# Designing a minibinder against FliS

A tyrosine stands on one helix of the bacterial flagellar protein FliS, offering a broad ring for a neighbour to lean against and a hydroxyl for hydrogen bonding. Nearby helices add greasy patches and charged side chains. This surface is the target for a 64-residue minibinder.

Target sequence: MQNYTTLNNRRPNMNPYLVKDILEATQQQLVIKLYDLAIVSCKKHELRKTNNAIQALIDALNFEEENASQIATGLFKLYKYCQDQMRNSNYPIVVRILSELRESWVSVFNNN

Starting binder: MSIEERIAKVEKAIIIIEMLESIVRKAIEENPDDEALYEIYRELSKLRRRLESRLSRLEEEARR

Backbone model:
């Protein structure tokens, strides 16, 4: 059944955290681990740990490739919003946004 | 580098921006008084429209 997906020609090539395809899997694992760190620390109400993990996600954004920079801009705005919500102690919205982003990336990474 | 590869990349970027819009839309539904969420949604919509314009131009170019 992978076999339904005739579909190497539809392979995602839009990971804004990537510079080279050779490193892609390692970078994907790092991104997911950073989300998990941020989510766990947010559930514990740990402001500095959460915002440091989100800052690592921000720092990893790739703004150089034309299409990836559009995605990176959207992610940057969401990450900054989450950091601000942590400063206001609005933890549930941060957990929700980061969890949905994580699930979206897992879907994108596995869509081959 | 091929025109088909460029189209596919833009199509995938649009899908990802739409996923971000969906996430923000759900957050707005649960936090309807949060003006920052509406601003983020408007900015994501601008990014999507920019990408859709790029896609349209690439598709027209591919027909030449």
């Amino acid at each position: 059944m992978q076999n339904y997906t005739t579909l190497n020609n539809r392979r995602p090539n839009m990971n804004p955290y990537l510079v080279k395809d050779i490193l892609e899997a390692t970078q994907q694992q790092l991104v997911i681990k950073l989300y998990d760190l941020a989510i766990v620390s947010c559930k514990k109400h740990e402001l500095r740990k959460t915002n440091n993990a989100i800052q690592a996600l921000i720092d990893a954004l790739n703004f150089e490739e034309e299409n990836a920079s559009q995605i990176a801009t959207g992610l940057f705005k969401l990450y900054k919003y989450c950091q601000d919500q942590m400063r206001n102690s609005n933890y549930p919205i941060v957990v929700r946004i980061l969890s949905e982003l994580r699930e979206s990336w897992v879907s994108v990474f596995n869509n081959n | 580098m091929s025109i088909e590869e460029r189209i596919a990349k833009v199509e995938k970027a649009i899908i990802i921006i739409e996923m971000l819009e969906s996430i923000v839309r759900k957050a707005i539904e649960e936090n309807p008084d949060d003006e920052a969420l509406y601003e983020i949604y408007r900015e994501l919509s601008k990014l999507r429209r920019r990408l859709e314009s790029r896609l349209s131009r690439l598709e027209e170019e591919a027909r030449r």

The binder meets FliS with two helices and their connecting loop. Its first helix lies along the target's Ile71, Leu75, Leu101 and Val108, while its second runs from the target's Tyr81 past Lys77 and Gln70 to Glu66. Every structure and every change in binding here is computed by a model, not measured. Each design is made from the best design so far and compared with it.

1. Can you tell whether L47S damages the interface? Prediction: No, it likely benefits binding a great deal. Leu47, on the binder's second helix, rests against the target's Gln70 and Thr73. Serine gives up Thr73 but hydrogen-bonds to Gln70, and the binder's Leu51 gains contact with the target's Asn67. A small polar group seems to suit this polar spot, even though the binder's Leu20 loses touch with the target's Gly74 and Leu78. The mutation carries forward.

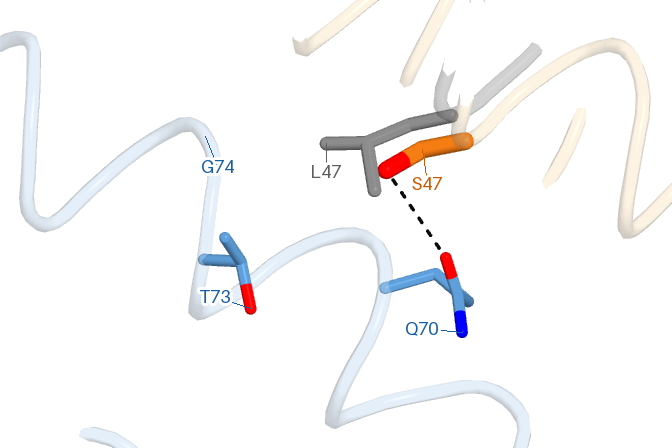
L47S beside the target's Gln70, Thr73 and Gly74, with the old side chain gray, the new one orange and target residues blue. Here and below, any dashes link polar atoms that lie close in one sampled model; the text counts only contacts that most of the models share.

2. Would K12Y with A36I be a step backward? Prediction: Yes, binding worsens. On the binder's first helix, Lys12 only grazes the target's Asn112, whereas tyrosine reaches its Val108. On the second helix, isoleucine meets the target's Tyr81 just as Ala36 does. The added hydrophobic bulk brings no net reward, and the contacts do not reveal why.

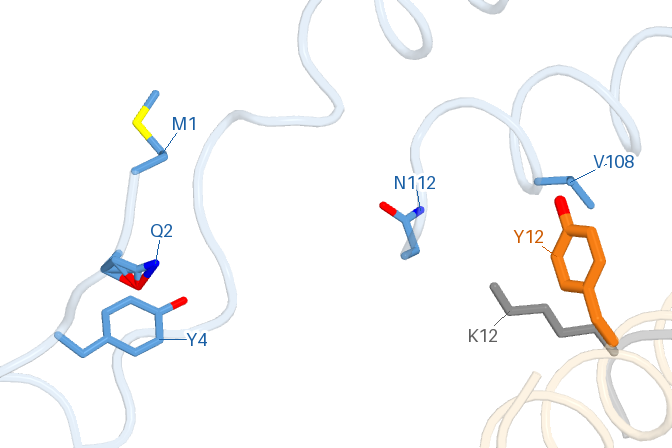
K12Y with the target's Met1, Gln2, Tyr4, Val108 and Asn112.

3. Do K9R and L37F disrupt association with the target? Prediction: Yes, association is badly disrupted. Binder position 9 hardly reaches the target's Asn67 with either side chain. Leu37, early in the second helix, leans on the target's Tyr81, and phenylalanine extends to Ile93 and Ile97 as well. However, the binder's Ile23 loses the target's Ile97, and its Ile40 loses Tyr81. The ring may be crowding out its neighbours.

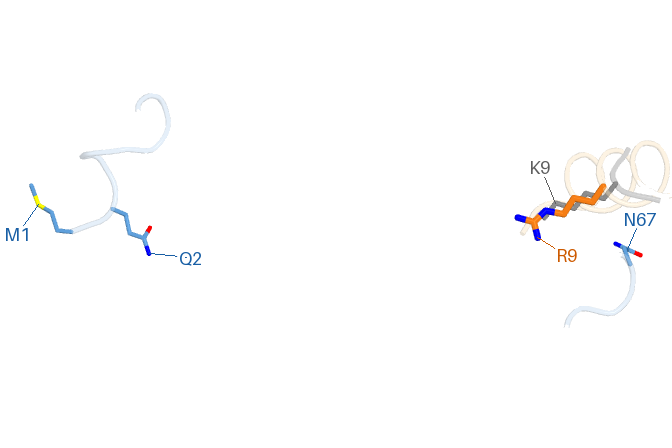
K9R with the target's Met1, Gln2 and Asn67.

4. Do L20W, R50K and L51R damage the interface? Prediction: Yes, binding likely suffers heavily. The binder's Leu20 touches the target's Leu75, while tryptophan also reaches Ala72, Leu101 and Trp105 and hydrogen-bonds to Ser104. Lys50 loses a faint contact with the target's Gln70, and Arg51 trades Asn67 for backbone hydrogen bonds to the target's Ser69 and Gln70. The whole binder shifts, pulling its Ile16 and Ile17 off the target's Ile71. The new contacts apparently cannot make up for the original fit.

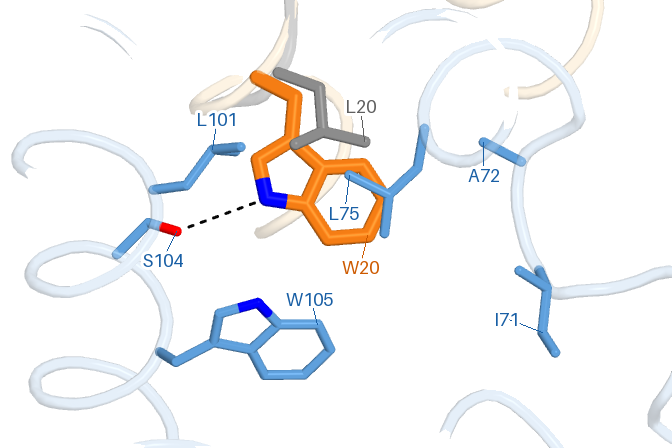
L20W among the target's Ile71, Ala72, Leu75, Leu101, Ser104 and Trp105.

5. Would E30Q with D34N set this binder back? Prediction: Yes, binding worsens. Both mutations swap an acid for an amide. At the end of the binder's first helix, Gln30 still touches the target's Arg96 but lacks glutamate's salt bridge. In the loop, Asn34 keeps aspartate's hydrogen bond to the target's Tyr81. The lost bridge is the visible change, but either mutation could be responsible.

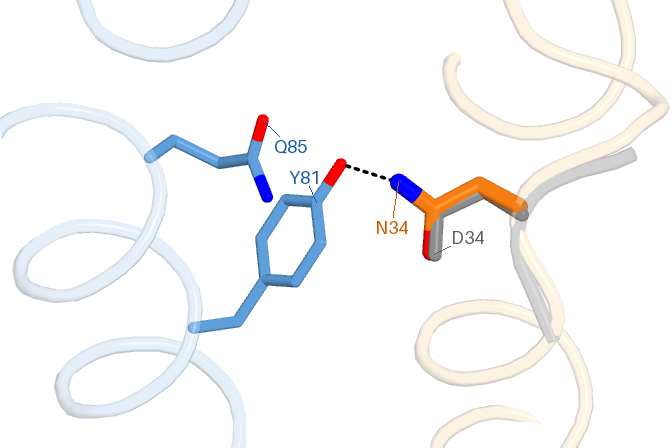
D34N beside the target's Tyr81 and Gln85.

6. Do E30D, S47H and R54L disrupt association? Prediction: Yes, association is strongly disrupted. The binder's Asp30 keeps the salt bridge to the target's Arg96, though its shorter chain makes less contact. His47 touches the target's Gln70 without serine's hydrogen bond. Leu54 gives up arginine's salt bridge to the target's Glu66 and hydrogen bond to Asn67. Stripping these polar links from the second helix probably outweighs a new bridge between the binder's Glu43 and the target's Lys77.

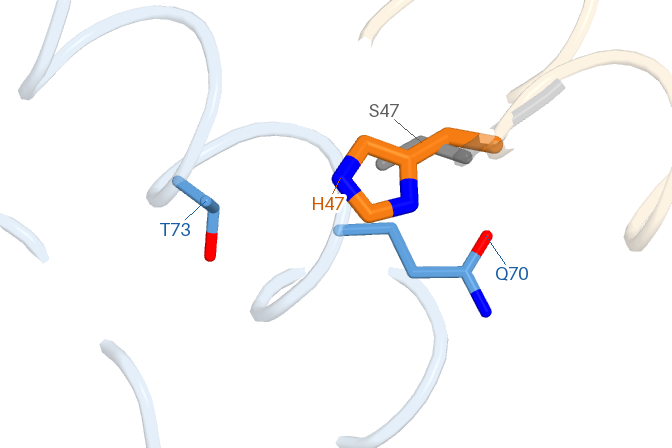
S47H beside the target's Gln70 and Thr73.

7. Can you tell whether A27R with L37F harms the interface? Prediction: Yes, binding likely suffers severely. Ala27, on the binder's first helix, only brushes the target's Ile93 and Ile97. Arginine lies against both and forms a salt bridge with the target's Glu100, but also approaches its positive Arg96. Phe37 reaches the same two isoleucines, and again the binder's Ile23 loses the target's Ile97 and its Ile40 loses Tyr81. This corner may lack room for such large side chains.

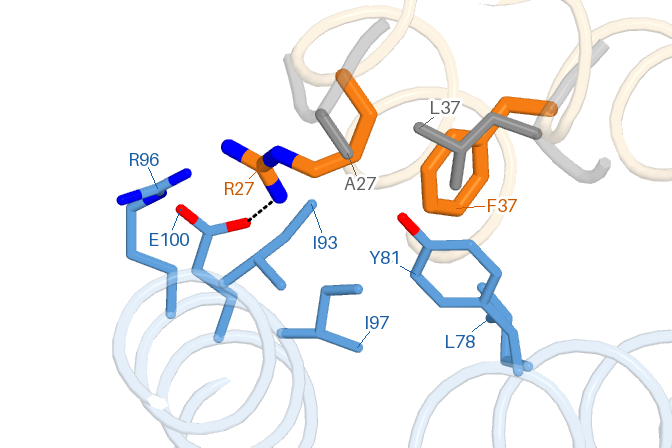
A27R and L37F with the target's Leu78, Tyr81, Ile93, Arg96, Ile97 and Glu100.

8. Would K9P with I16M be a step backward? Prediction: Yes, binding declines. Binder position 9 remains on the fringe near the target's Asn67, and Met16 touches the target's Ile71 and Trp105 as isoleucine does. The binder's Met19 loses the target's Ser104. Proline lacks the backbone NH that a helix relies on, so it may unsettle the first helix, though methionine could also contribute.

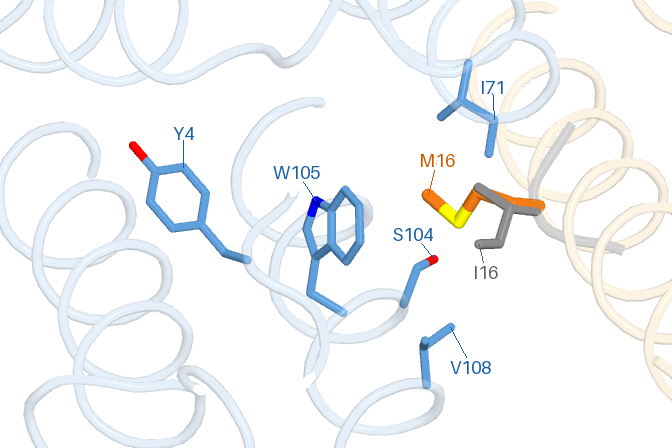
I16M with the target's Tyr4, Ile71, Ser104, Trp105 and Val108.

9. Do L37W, E43H and L51S disrupt association? Prediction: Yes, association is severely disrupted. The original side chains line the binder's second helix, with Leu37 against the target's Tyr81, Glu43 against Lys77, and Leu51 against Asn67 and Gln70. The model cannot place the mutant reliably, so there are no new contacts to read. A bulky tryptophan, a lost negative charge and a smaller residue at 51 are all possible causes.

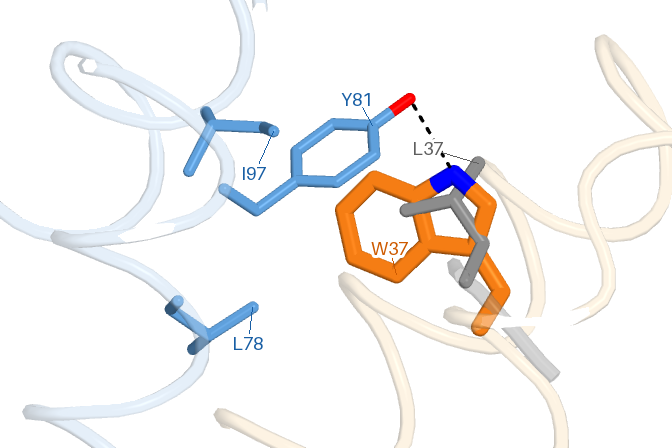
L37W with the target's Leu78, Tyr81 and Ile97.

10. Does K9D with M19L damage the interface? Prediction: Yes, binding likely suffers. Reversing the charge at binder position 9 leaves its marginal contact with the target's Asn67 unchanged. Met19, on the first helix, spans the target's Ser104 and Val108, but leucine reaches only Ser104, and the binder's Ile16 picks up Val108. Methionine's longer reach may matter, although the charge change clouds the comparison.

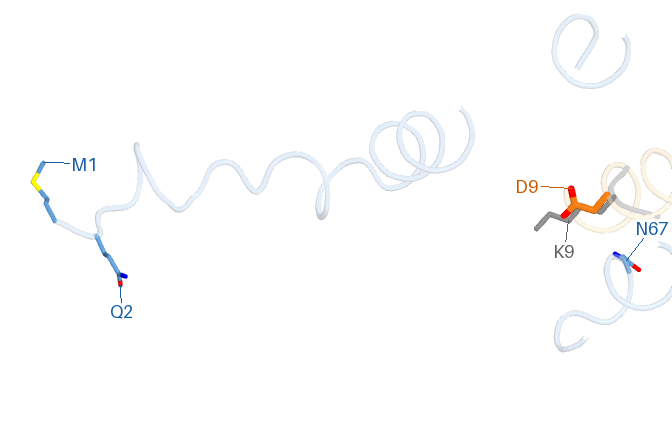
K9D with the target's Met1, Gln2 and Asn67.

11. Would A27L, I40K and R50L set the binder back? Prediction: Yes, binding worsens sharply. The binder's Ala27 and Arg50 make only glancing contacts, but Ile40 nestles among the target's Lys77, Leu78 and Tyr81. No trustworthy arrangement emerges for the mutant. Putting a positive charge in that greasy site, next to another lysine, is a plausible culprit, as is the extra bulk at 27.

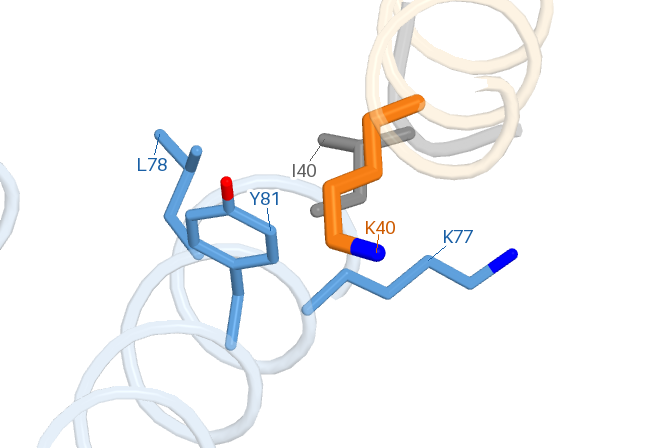
I40K with the target's Lys77, Leu78 and Tyr81.

12. Do K26R, E30R and E39D disrupt association? Prediction: No, association is promoted. On the binder's first helix, Lys26 scarcely reaches the target's Glu100, whereas arginine forms a salt bridge with it. Arg30 still touches the target's Arg96, but with like charges where there was a bridge. Binder position 39 has no lasting contact either way, while Glu43 gains a bridge to the target's Lys77. The new pairs may outweigh the lost one, which is evidently dispensable here. All three mutations carry forward.

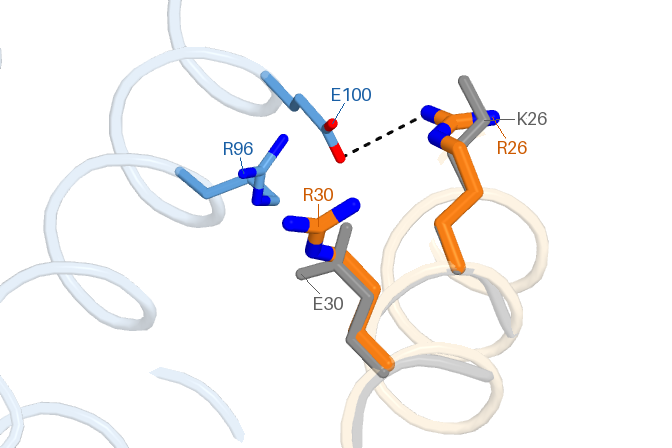
E30R and K26R facing the target's Arg96 and Glu100.

13. Can you tell whether I23L, N31S and S47T damage the interface? Prediction: Yes, binding likely suffers greatly. The binder's Leu23 keeps isoleucine's contacts with the target's Ile97, Glu100 and Leu101, and loop position 31 stays barely within reach of Ile93. In the best design so far, Ser47 hydrogen-bonds to both the side chain and the backbone of the target's Gln70. Threonine makes neither bond, and the binder's Leu44 loses the target's Gly74. The extra methyl group may spoil a close approach.

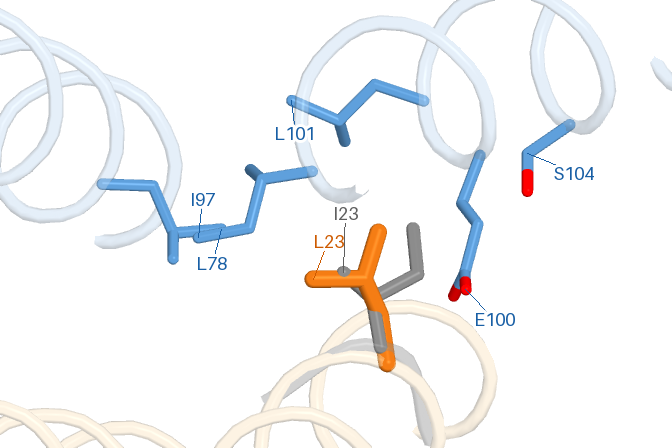
I23L with the target's Leu78, Ile97, Glu100, Leu101 and Ser104.

14. Would L37Y with S47T be a step backward? Prediction: Yes, binding falls steeply. These mutations replace the binder's leucine against the target's Tyr81 and its serine bonded to Gln70, and the model finds no dependable way to seat the result. Both enlarge side chains where extra bulk has already accompanied losses, but their shares cannot be separated.

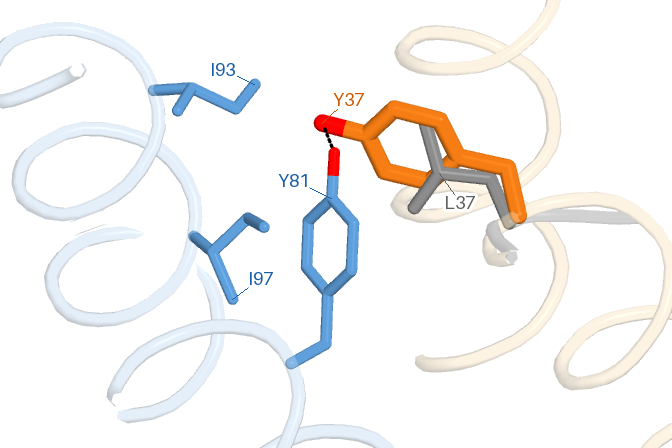
L37Y with the target's Tyr81, Ile93 and Ile97.

15. Does V24L disrupt association? Prediction: Yes, association is weakened. Val24, on the binder's first helix, touches the target's Leu78, and so does leucine. This lone mutation shows that valine is preferred, though the contacts do not explain it. Perhaps the longer side chain fits the space less comfortably.

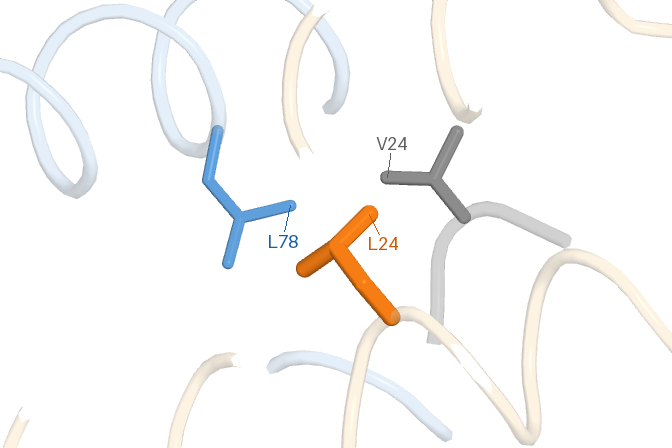
V24L beside the target's Leu78.

16. Does R30K damage the interface? Prediction: No, binding likely holds. Like arginine, lysine at binder position 30 lies against the target's Arg96 and brings a positive charge close to it. The site seems indifferent between these two long, basic side chains. Arg30 stays.

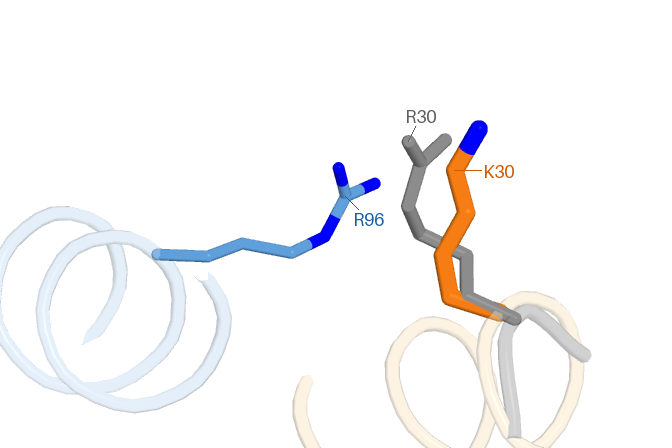
R30K beside the target's Arg96.

17. Would L37N, I40V and R50Y set the binder back? Prediction: Yes, binding worsens considerably. The binder's Asn37 stays against the target's Tyr81 and adds a hydrogen bond, but the shorter Val40 no longer reaches that ring. Tyr50 turns a faint contact with the target's Gln70 into a firm one and hydrogen-bonds to Glu66. Meanwhile, the binder's Glu43 loses its bridge to the target's Lys77. The new hydrogen bonds seem poor compensation for that loss and the thinner hydrophobic cover around Tyr81.

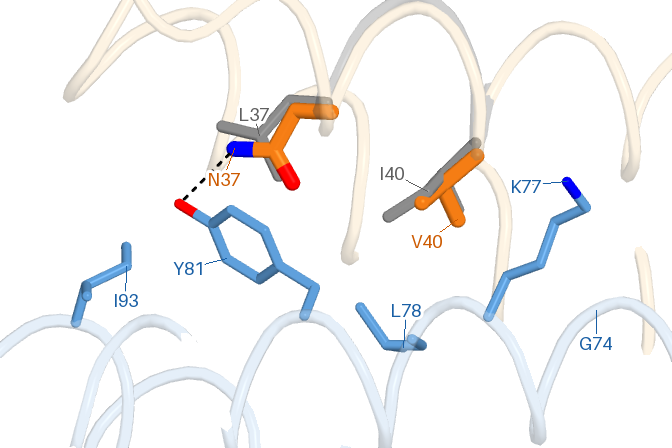
I40V and L37N with the target's Gly74, Lys77, Leu78, Tyr81 and Ile93.

18. Do E21Q and E43T disrupt association? Prediction: No, association is promoted. Binder position 21 has no persistent target contact before or after. On the second helix, Thr43 keeps glutamate's contacts with the target's Thr73 and Lys77, replacing the salt bridge to Lys77 with a hydrogen bond. The binder's Asp39 now supplies that bridge, and its Arg50 settles against the target's Gln70. Giving the lysine two partners may explain the gain, though E21Q could help indirectly. Both mutations carry forward.

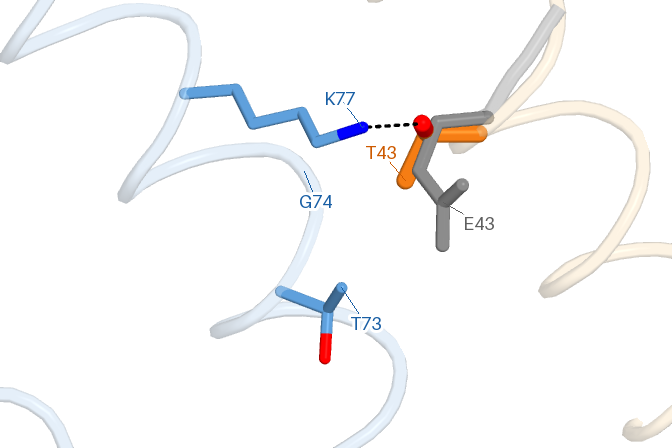
E43T with the target's Thr73, Gly74 and Lys77.

19. Can you tell whether I23M, L37F and I40V harm the interface? Prediction: Yes, binding likely suffers badly. The binder's Met23 keeps isoleucine's contacts with the target's Glu100 and Leu101 and adds Leu78. Phe37 again extends from the target's Tyr81 to Ile93 and Ile97, while Val40 retains only Leu78, losing Lys77 and Tyr81. Shrinking a neighbour does not appear to make the aromatic ring welcome.

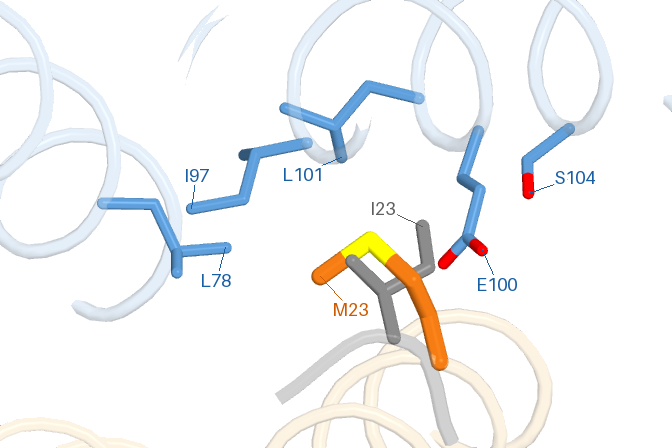
I23M with the target's Leu78, Ile97, Glu100, Leu101 and Ser104.

The best design overall is design 18, which carries E21Q, K26R, E30R, E39D, E43T and L47S. It is predicted to bind far better than the starting binder, with a confidently modelled interface.

Final binder: MSIEERIAKVEKAIIIIEMLQSIVRRAIERNPDDEALYDIYRTLSKSRRRLESRLSRLEEEARR

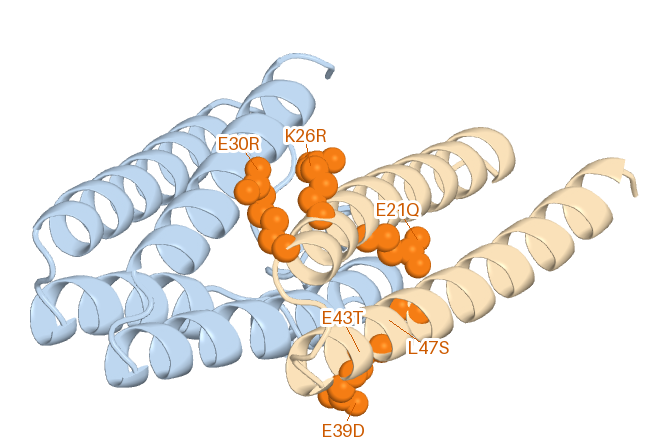
The final complex, with the target pale blue, the binder pale orange and the side chains that differ from the start shown as orange spheres.

What does FliS want from a binder? The predictions favor a snug, mostly aliphatic core. On the binder's first helix, Ala13, Ile16 and Ile17 cover the target's Ile71, Met19 spans Ser104 and Val108, Leu20 meets Leu75, Ile23 meets Leu101, and Val24 meets Leu78. The binder's Ala36, Leu37 and Ile40 surround the target's Tyr81, with Asp34 supplying a hydrogen bond.

Around that core, the predictions favor polar side chains of the right length. The clearest case is serine at binder position 47, bonded to the target's Gln70. Supported only as parts of combinations are Asp39 and Thr43 facing the target's Lys77, Arg26 facing Glu100, and Arg54 facing Glu66 and Asn67. Binder position 30 accepts arginine or lysine.

The main thing to avoid is added bulk in the core. Leucine at binder position 24 lowers predicted binding by itself. Every design that replaces Leu37 or Ile40, enlarges Leu20 or Ala27, or swaps Ser47 for histidine or threonine fares much worse, although each includes other mutations. In these models, extra contacts seem to help little when they displace a fit that is already there.